The surface this antibody Fv covers is a stretch of β-sheet, flanked by an acidic loop and a helical edge, on a DUF4286 domain-containing protein from Bacteroidota. Every structure and every effect on binding described here is computed, not measured.

The target sequence is: MIIYNVTVKVESDIADEWVSWMKKEHMPDLMTTGLFTDSRLCRLLEQDELEGRTYVAQYFCNSIDDYNRYISDHAQGMRDKGFARFGNKFIAFRTIMEIE

The starting design is: VH: DVQLQESGPSLVKPSQTLSLTCSVTGDSIRISFWSWIRKFPGNRLEYMGYVLSRRVTYYNPSLKSRISITRDTSKNQYYLDLNSVTTEDTATYYCANDLLAYWGQGTLVTVSA VL: DIVLTQSPATLSVTPGNSVSLSCRASQSVLDELHWYQQKSHESPRLLIKFASTLESGIPSRFSGSGSGTDFTLSINSVETEDFGMYFCQQGFMLPFTFGGGTKLEIK

Structure prediction before any mutation:
Amino acid sequence: MIIYNVTVKVESDIADEWVSWMKKEHMPDLMTTGLFTDSRLCRLLEQDELEGRTYVAQYFCNSIDDYNRYISDHAQGMRDKGFARFGNKFIAFRTIMEIE
Amino acid sequence: DVQLQESGPSLVKPSQTLSLTCSVTGDSIRISFWSWIRKFPGNRLEYMGYVLSRRVTYYNPSLKSRISITRDTSKNQYYLDLNSVTTEDTATYYCANDLLAYWGQGTLVTVSA
Amino acid sequence: DIVLTQSPATLSVTPGNSVSLSCRASQSVLDELHWYQQKSHESPRLLIKFASTLESGIPSRFSGSGSGTDFTLSINSVETEDFGMYFCQQGFMLPFTFGGGTKLEIK
Repeated sequence: MIIYNVTVKVESDIADEWVSWMKKEHMPDLMTTGLFTDSRLCRLLEQDELEGRTYVAQYFCNSIDDYNRYISDHAQGMRDKGFARFGNKFIAFRTIMEIE
Repeated sequence: DVQLQESGPSLVKPSQTLSLTCSVTGDSIRISFWSWIRKFPGNRLEYMGYVLSRRVTYYNPSLKSRISITRDTSKNQYYLDLNSVTTEDTATYYCANDLLAYWGQGTLVTVSA
Repeated sequence: DIVLTQSPATLSVTPGNSVSLSCRASQSVLDELHWYQQKSHESPRLLIKFASTLESGIPSRFSGSGSGTDFTLSINSVETEDFGMYFCQQGFMLPFTFGGGTKLEIK
């Protein structure tokens, strides 16, 4: 089991709208690709949030091949949608993890 | 404008811990991710990791058993500790912000017996 | 880790001529590819972010292009202050990685 893990810092003035967009539109769009079996969105606790909030979006894949296909076929389009909506008001850090 | 400045020893003996400080002015370190990068002889750059909070860090897997990045928000400083150094850890060490747009001046650390 | 391969390793140019530097990624990094200049005894200086966006304060003779795996930094009419090292860096996947650099030197 592979986790595509995305840590996102979101500026305060768009954070509520960004969470709503993630839950209603963006995360469902990723799930619709058929390459992920589950997803979740978490807010990091115990953070200083004066200039923004930190979230973690996790997408679960059956294999590294499914993840690689997502990157190859879909990832640019998905990033373009986020950029078109929010511009540079969020920043994402990506890691790929394997469940032991 | 954000400014970063590295400080610490320029010479460390093998098997010891390399400890560096980054002093940040013009921004608060509690707001963002703060990074360490090193440049080896021969111009190879390696991203070492970041600190977001006292419990939220990232470490390059190549270093994760030896590296610790911590911060002190009251001093607006963050720190690199690299344990059990060898001569292969000789490099110029840089601190940088989360977008790697602002870098410190760099500090050369030589590991030699 | 995502490997970034820069070419050429060294580029000799007469001031006034134009040059292009290549960076290839081992897998797609979307547009999250950034370019830095580093002169002797200085820290890296961000030139281009997100493949093609010029950083504030950087001369317009610098430009970037590409996406996915193939990226180019272009310098139109090289000036004497442009000589030094140039690095690409991907910000898509941790750990962030850097190319091996291209040395731009006077011919």

Binder residues are marked HC or LC for the heavy or light chain, and numbering runs sequentially along each chain. At the start, HC F33, HC Y50, LC L94 and LC F96 gather around target F93 on the sheet. HC R30 pairs with target D48 in the loop, while LC D31 and LC E32 form salt bridges with target R79 on the helical side.

The first mutant is HC F33H, in CDR-H1, where the phenylalanine rests against target F93. This replacement is predicted to disfavor binding. The histidine variant cannot be placed reliably, so I can only infer that a smaller, more polar ring suits this hydrophobic cluster poorly.

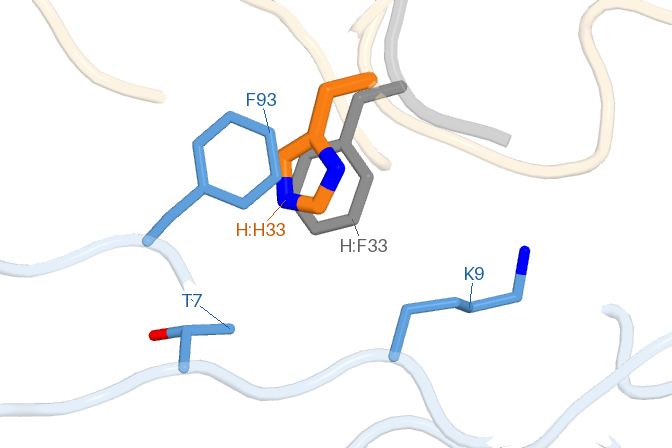
HC F33H is shown with the old side chain in gray, the new one in orange, and target T7, K9 and F93 in blue. These views use one predicted model apiece and draw its polar contacts as dashes; some don't hold up in repeat predictions, and the text doesn't count them.

LC F92A changes a CDR-L3 residue whose ring lies against target I71 and R94 and whose backbone hydrogen-bonds to that arginine. We'd expect binding to be far weaker than the starting design's. Again no dependable binding geometry emerges, but losing the ring presumably removes important packing between helix and sheet.

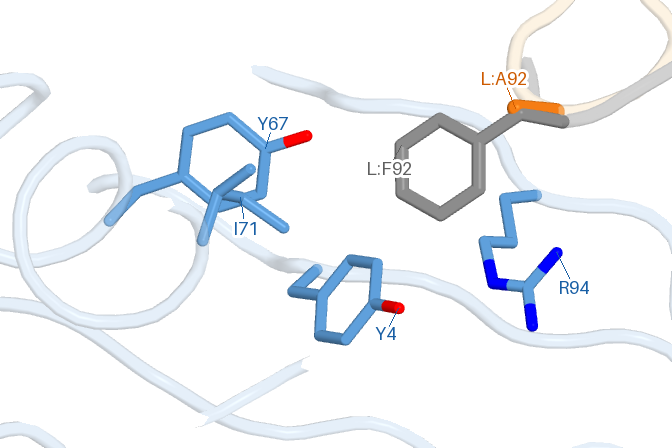
LC F92A is overlaid on the earlier design's pose, beside target Y4, Y67, I71 and R94.

Next is HC I31S+S32H+D98E. In CDR-H1, the isoleucine leans on target E51 and the serine grazes target K9; in CDR-H3, the aspartate just reaches target F93. With these replacements, the modelled hold on the target tightens, and this becomes the best design so far. HC S31 makes only light contact, HC H32 hydrogen-bonds to target K9 and E51, and HC E98 forms a salt bridge with that lysine. Better polar pairing is the likely reason, though this mutant cannot apportion the credit.

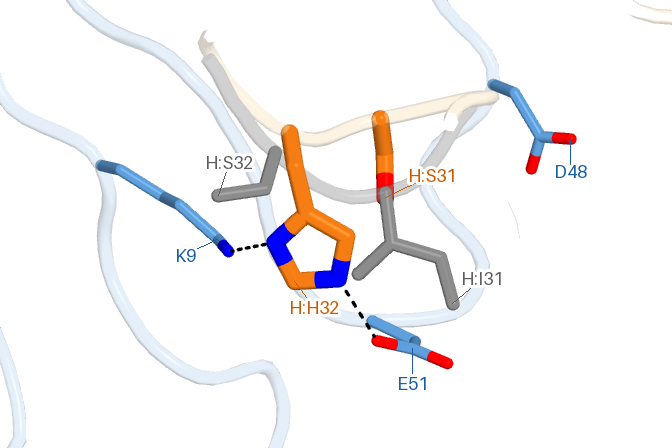
HC I31S+S32H is shown with target K9, D48 and E51.

HC L99R replaces a CDR-H3 leucine that sits against target I91. It is computed to be favorable for binding and is carried forward. The arginine preserves that packing and hydrogen-bonds to the backbone of target N88 and F90, probably anchoring the loop. Elsewhere, HC E98 settles against target I91, and HC S31 gains hydrogen bonds to target D48.

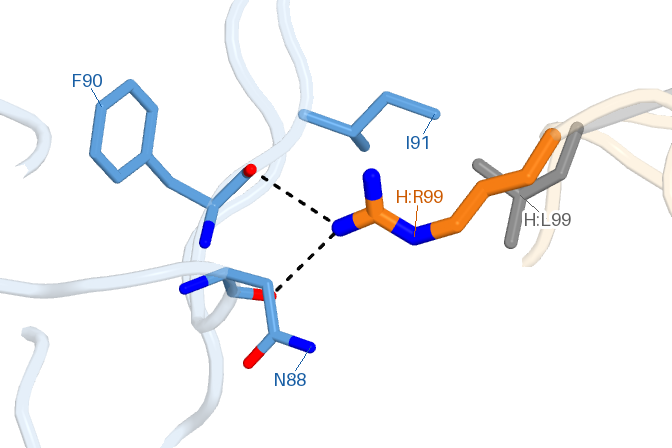
HC L99R is shown with target N88, F90 and I91.

In CDR-H2, HC S53T alters a serine that hydrogen-bonds to target Q47. The prediction is that this disfavors binding. Threonine only brushes the glutamine, and HC S31 loses its bonds to target D48. The added methyl may keep the hydroxyl from lining up.

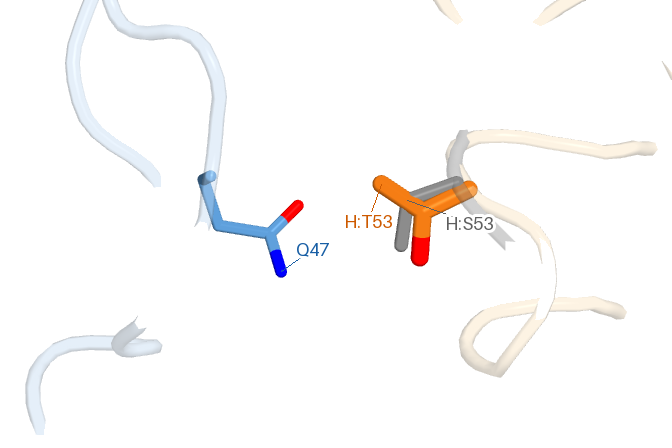
HC S53T is shown beside target Q47.

HC R99K exchanges the arginine that lies along target I91 and bonds to the backbone of target N88 and F90. Expected binding is weaker than for the best design so far. Lysine loses the backbone bonds and scarcely meets the isoleucine, suggesting that the guanidinium's reach and hydrogen bonding matter beyond positive charge alone.

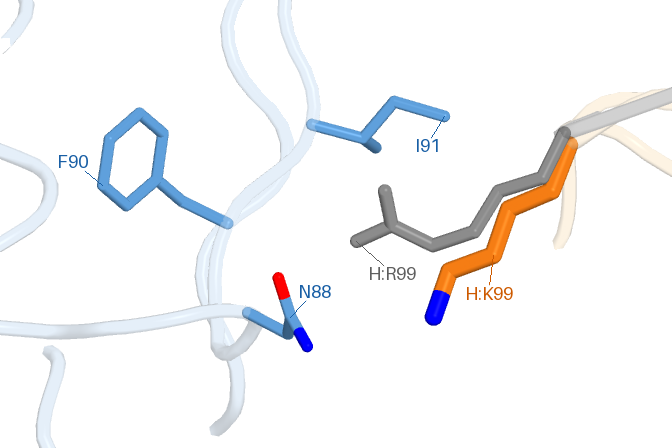
HC R99K is shown with target N88, F90 and I91.

LC G91E adds a side chain where a CDR-L3 glycine lightly touches target R94. The binder's predicted grip loosens sharply. The glutamate forms no salt bridge with the target and merely grazes target I91, while CDR-H1 loses contacts with target D48 and E51. There may be too little room here for a charged group, or the loop may need glycine's flexibility.

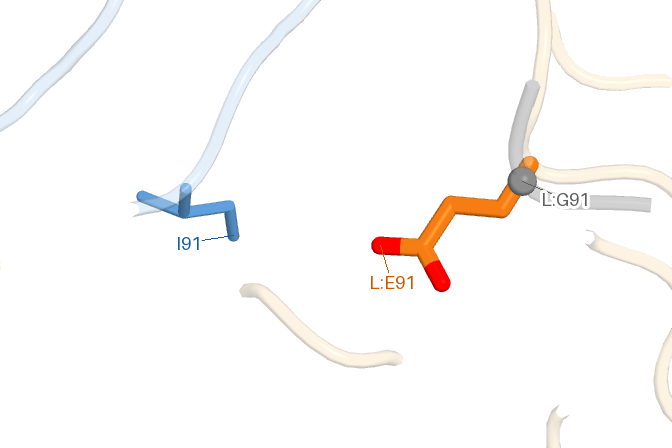
LC G91E is shown beside target I91.

HC E98D shortens the glutamate that pairs with target K9 and rests on target I91. This return to aspartate is modelled as unfavorable for binding. The packing survives, but the salt bridge goes, as do the hydrogen bonds from HC H32 to target K9 and from HC S31 to target D48. Glutamate's extra methylene seems necessary to reach the lysine.

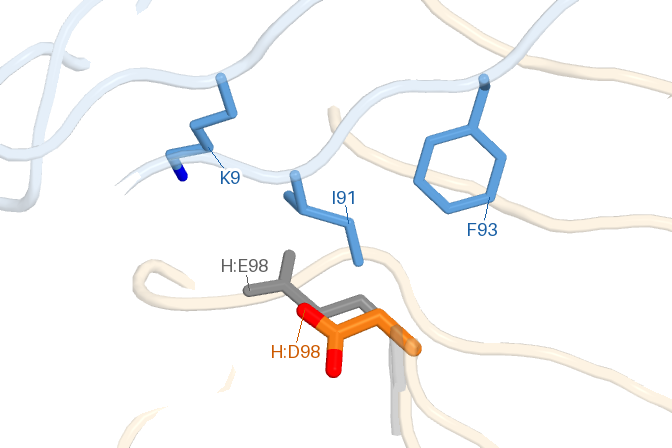
HC E98D is shown with target K9, I91 and F93.

HC S31H replaces a serine that touches target E51, hydrogen-bonds to the side chain and backbone of target D48, and bonds through its own backbone to target K9. Its predicted influence on binding is roughly neutral, so serine stays. Histidine retains most of these contacts and adds packing against target L50, but the bond to the target D48 backbone is lost and HC H32 stops packing against target E51. The gains and losses plausibly cancel.

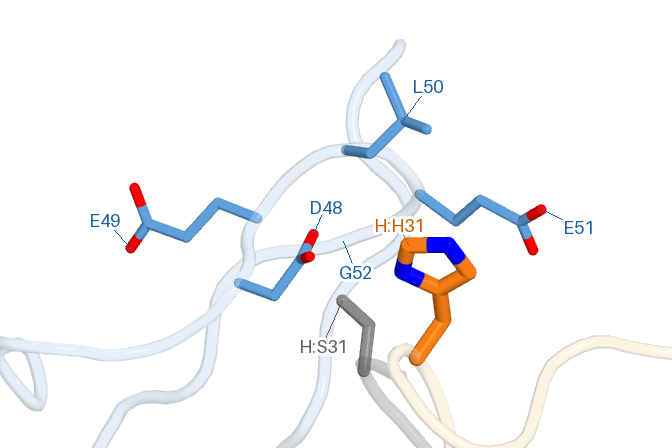
HC S31H is shown along the target loop from D48 to G52.

HC S53Y puts an aromatic ring in place of the serine bonded to target Q47. For this mutant we'd expect weaker binding than for the best design so far. Tyrosine lies against the glutamine without the hydrogen bond, and HC S31 again lets go of target D48. Taken with threonine, this suggests the site needs a small, precisely placed hydroxyl.

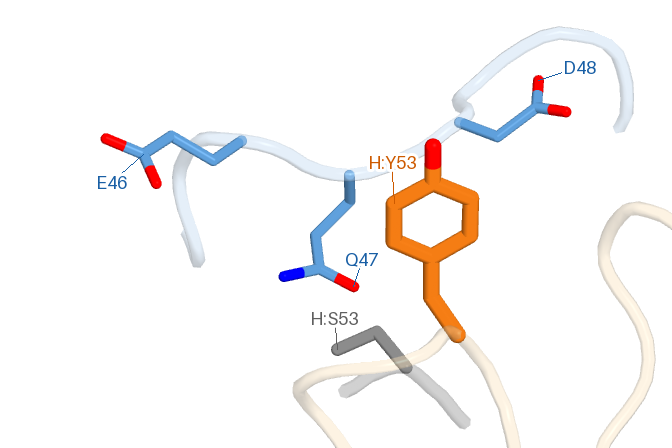
HC S53Y is shown with target E46, Q47 and D48.

LC F92Y adds a hydroxyl to the ring that contacts target I71 and R94. The computed hold on the target loosens. Tyrosine keeps that packing and even gains a hydrogen bond to target Y4, so the contacts do not explain the result. The cost of stripping water from the hydroxyl is one possibility.

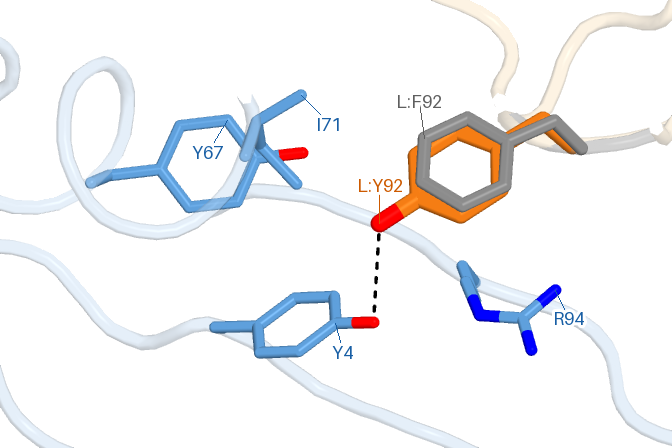
LC F92Y is shown among target Y4, Y67, I71 and R94.

HC V56F enlarges a CDR-H2 valine that touches target L44. The replacement is predicted to be favorable and joins the best design so far. Phenylalanine maintains that contact and extends to target T7, probably covering sheet surface that valine cannot reach.

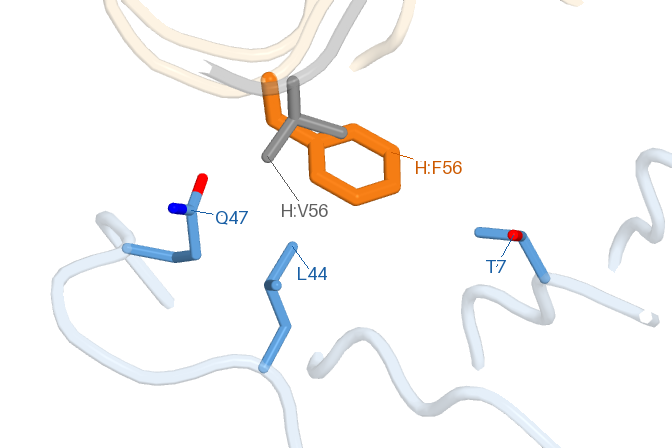
HC V56F is shown with target T7, L44 and Q47.

Nearby, HC L52W changes a leucine resting on target T54. It disfavors binding in the prediction. Tryptophan contacts and hydrogen-bonds to target Q47 and T54, but HC S31 loses its bonds to target D48 and L50. I suspect the bulky ring makes its local contacts at the expense of the neighboring loop's fit.

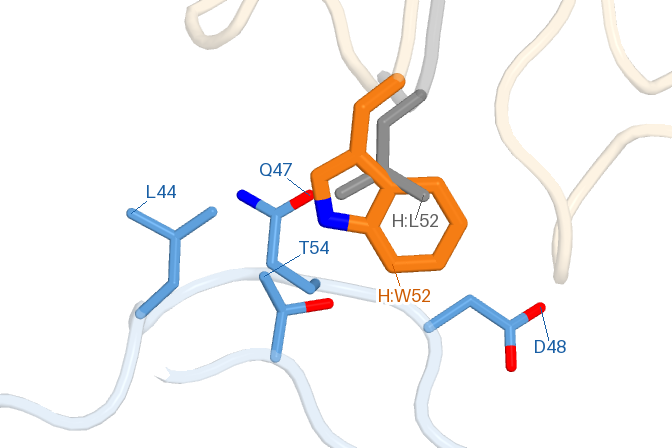
HC L52W is shown with target L44, Q47, D48 and T54.

HC S31I restores the starting residue where serine now hydrogen-bonds to the target D48 side chain and the backbone of target D48, L50 and E51. We'd expect binding to fall below that of the best design so far. Isoleucine keeps the backbone bond to target K9 and the packing against target E51, but the loop hydrogen bonds vanish, including that from HC H32 to target E51. Since histidine is tolerated here, hydrogen bonding appears to matter more than size.

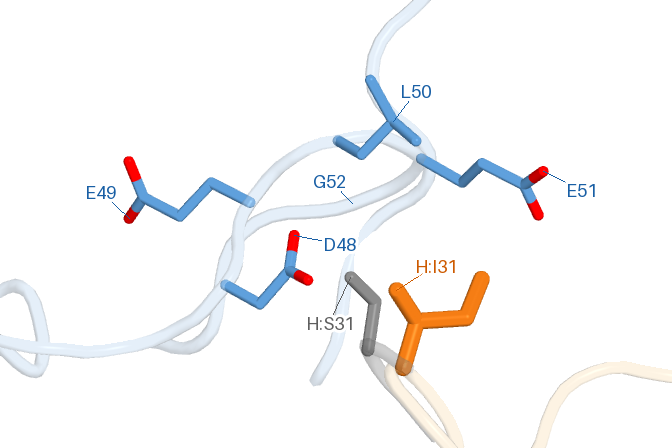
HC S31I is shown along the target loop from D48 to G52.

HC F56L replaces the ring spanning target T7 and L44. With leucine, the modelled hold loosens. Contact with target L44 remains and HC R55 gains packing against target E46, but contact with target T7 is lost. Like valine, leucine seems too short to bridge the patch.

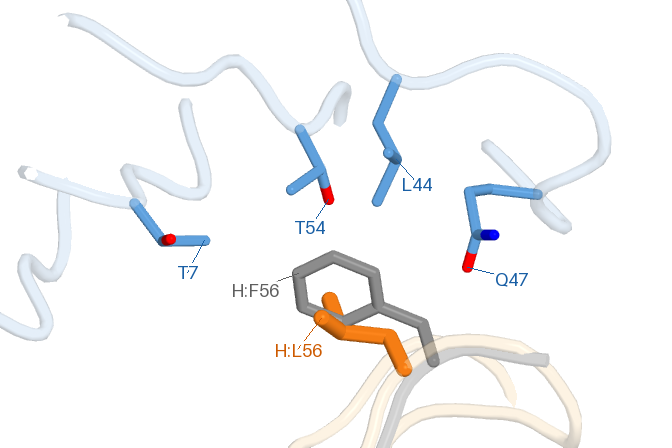
HC F56L is shown with target T7, L44, Q47 and T54.

HC F33L+HC F56M+LC F96I exchanges three rings: HC F33 touches target K9 and F93, HC F56 covers target T7 and L44, and LC F96, in CDR-L3, meets target F93. The combination is predicted to be strongly unfavorable. HC M56 keeps its partners, but HC L33 retains only target F93, LC I96 has no consistent contact, and HC S31 loses bonds to target D48 and L50. A thinner aromatic cluster is a plausible cause, though no single replacement can be blamed.

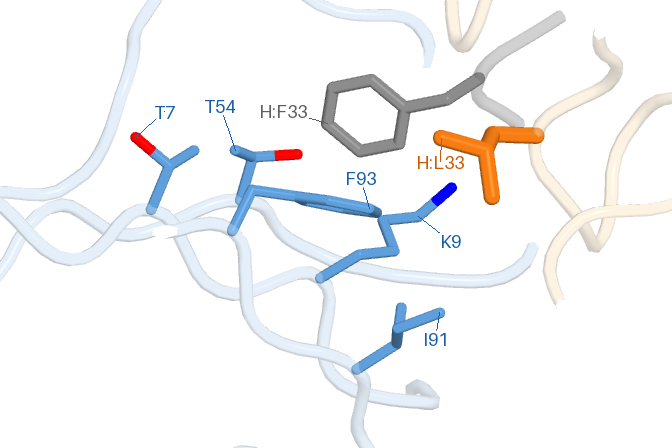
HC F33L is shown with target T7, K9, T54, I91 and F93.

The best design overall carries HC I31S+S32H+V56F+D98E+L99R with an unchanged LC. It is predicted to bind far better than the start, and its interface is modelled with confidence.

Its sequence is: VH: DVQLQESGPSLVKPSQTLSLTCSVTGDSIRSHFWSWIRKFPGNRLEYMGYVLSRRFTYYNPSLKSRISITRDTSKNQYYLDLNSVTTEDTATYYCANERLAYWGQGTLVTVSA VL: DIVLTQSPATLSVTPGNSVSLSCRASQSVLDELHWYQQKSHESPRLLIKFASTLESGIPSRFSGSGSGTDFTLSINSVETEDFGMYFCQQGFMLPFTFGGGTKLEIK

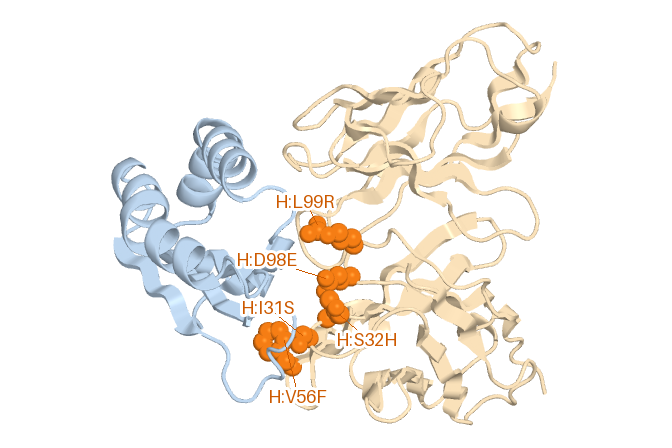
The whole final complex is shown with the target in pale blue, the binder in pale orange, and side chains that differ from the start as orange spheres.

The predictions favor a binder with an aromatic center and well-fitted polar edges. Phenylalanine is preferred at HC 33 against target F93, at LC 92 against target I71 and R94, and at HC 56 across target T7 and L44. HC Y50, LC L94 and LC F96 complete the center, and LC D31 and LC E32 supply salt bridges, though none of these is tested alone.

At the edges, the predictions favor glutamate at HC 98 to reach target K9, arginine at HC 99 for the backbone of target N88 and F90, and serine at HC 53 for target Q47. The acidic loop suits a hydrogen-bonding residue at HC 31, either serine or histidine, next to HC H32, whose own contribution is never isolated. For predicted binding, avoid shrinking the key rings or making them more polar, substituting like charges with less reach in CDR-H3, adding bulk at HC 52 or HC 53, and putting glutamate in place of LC G91.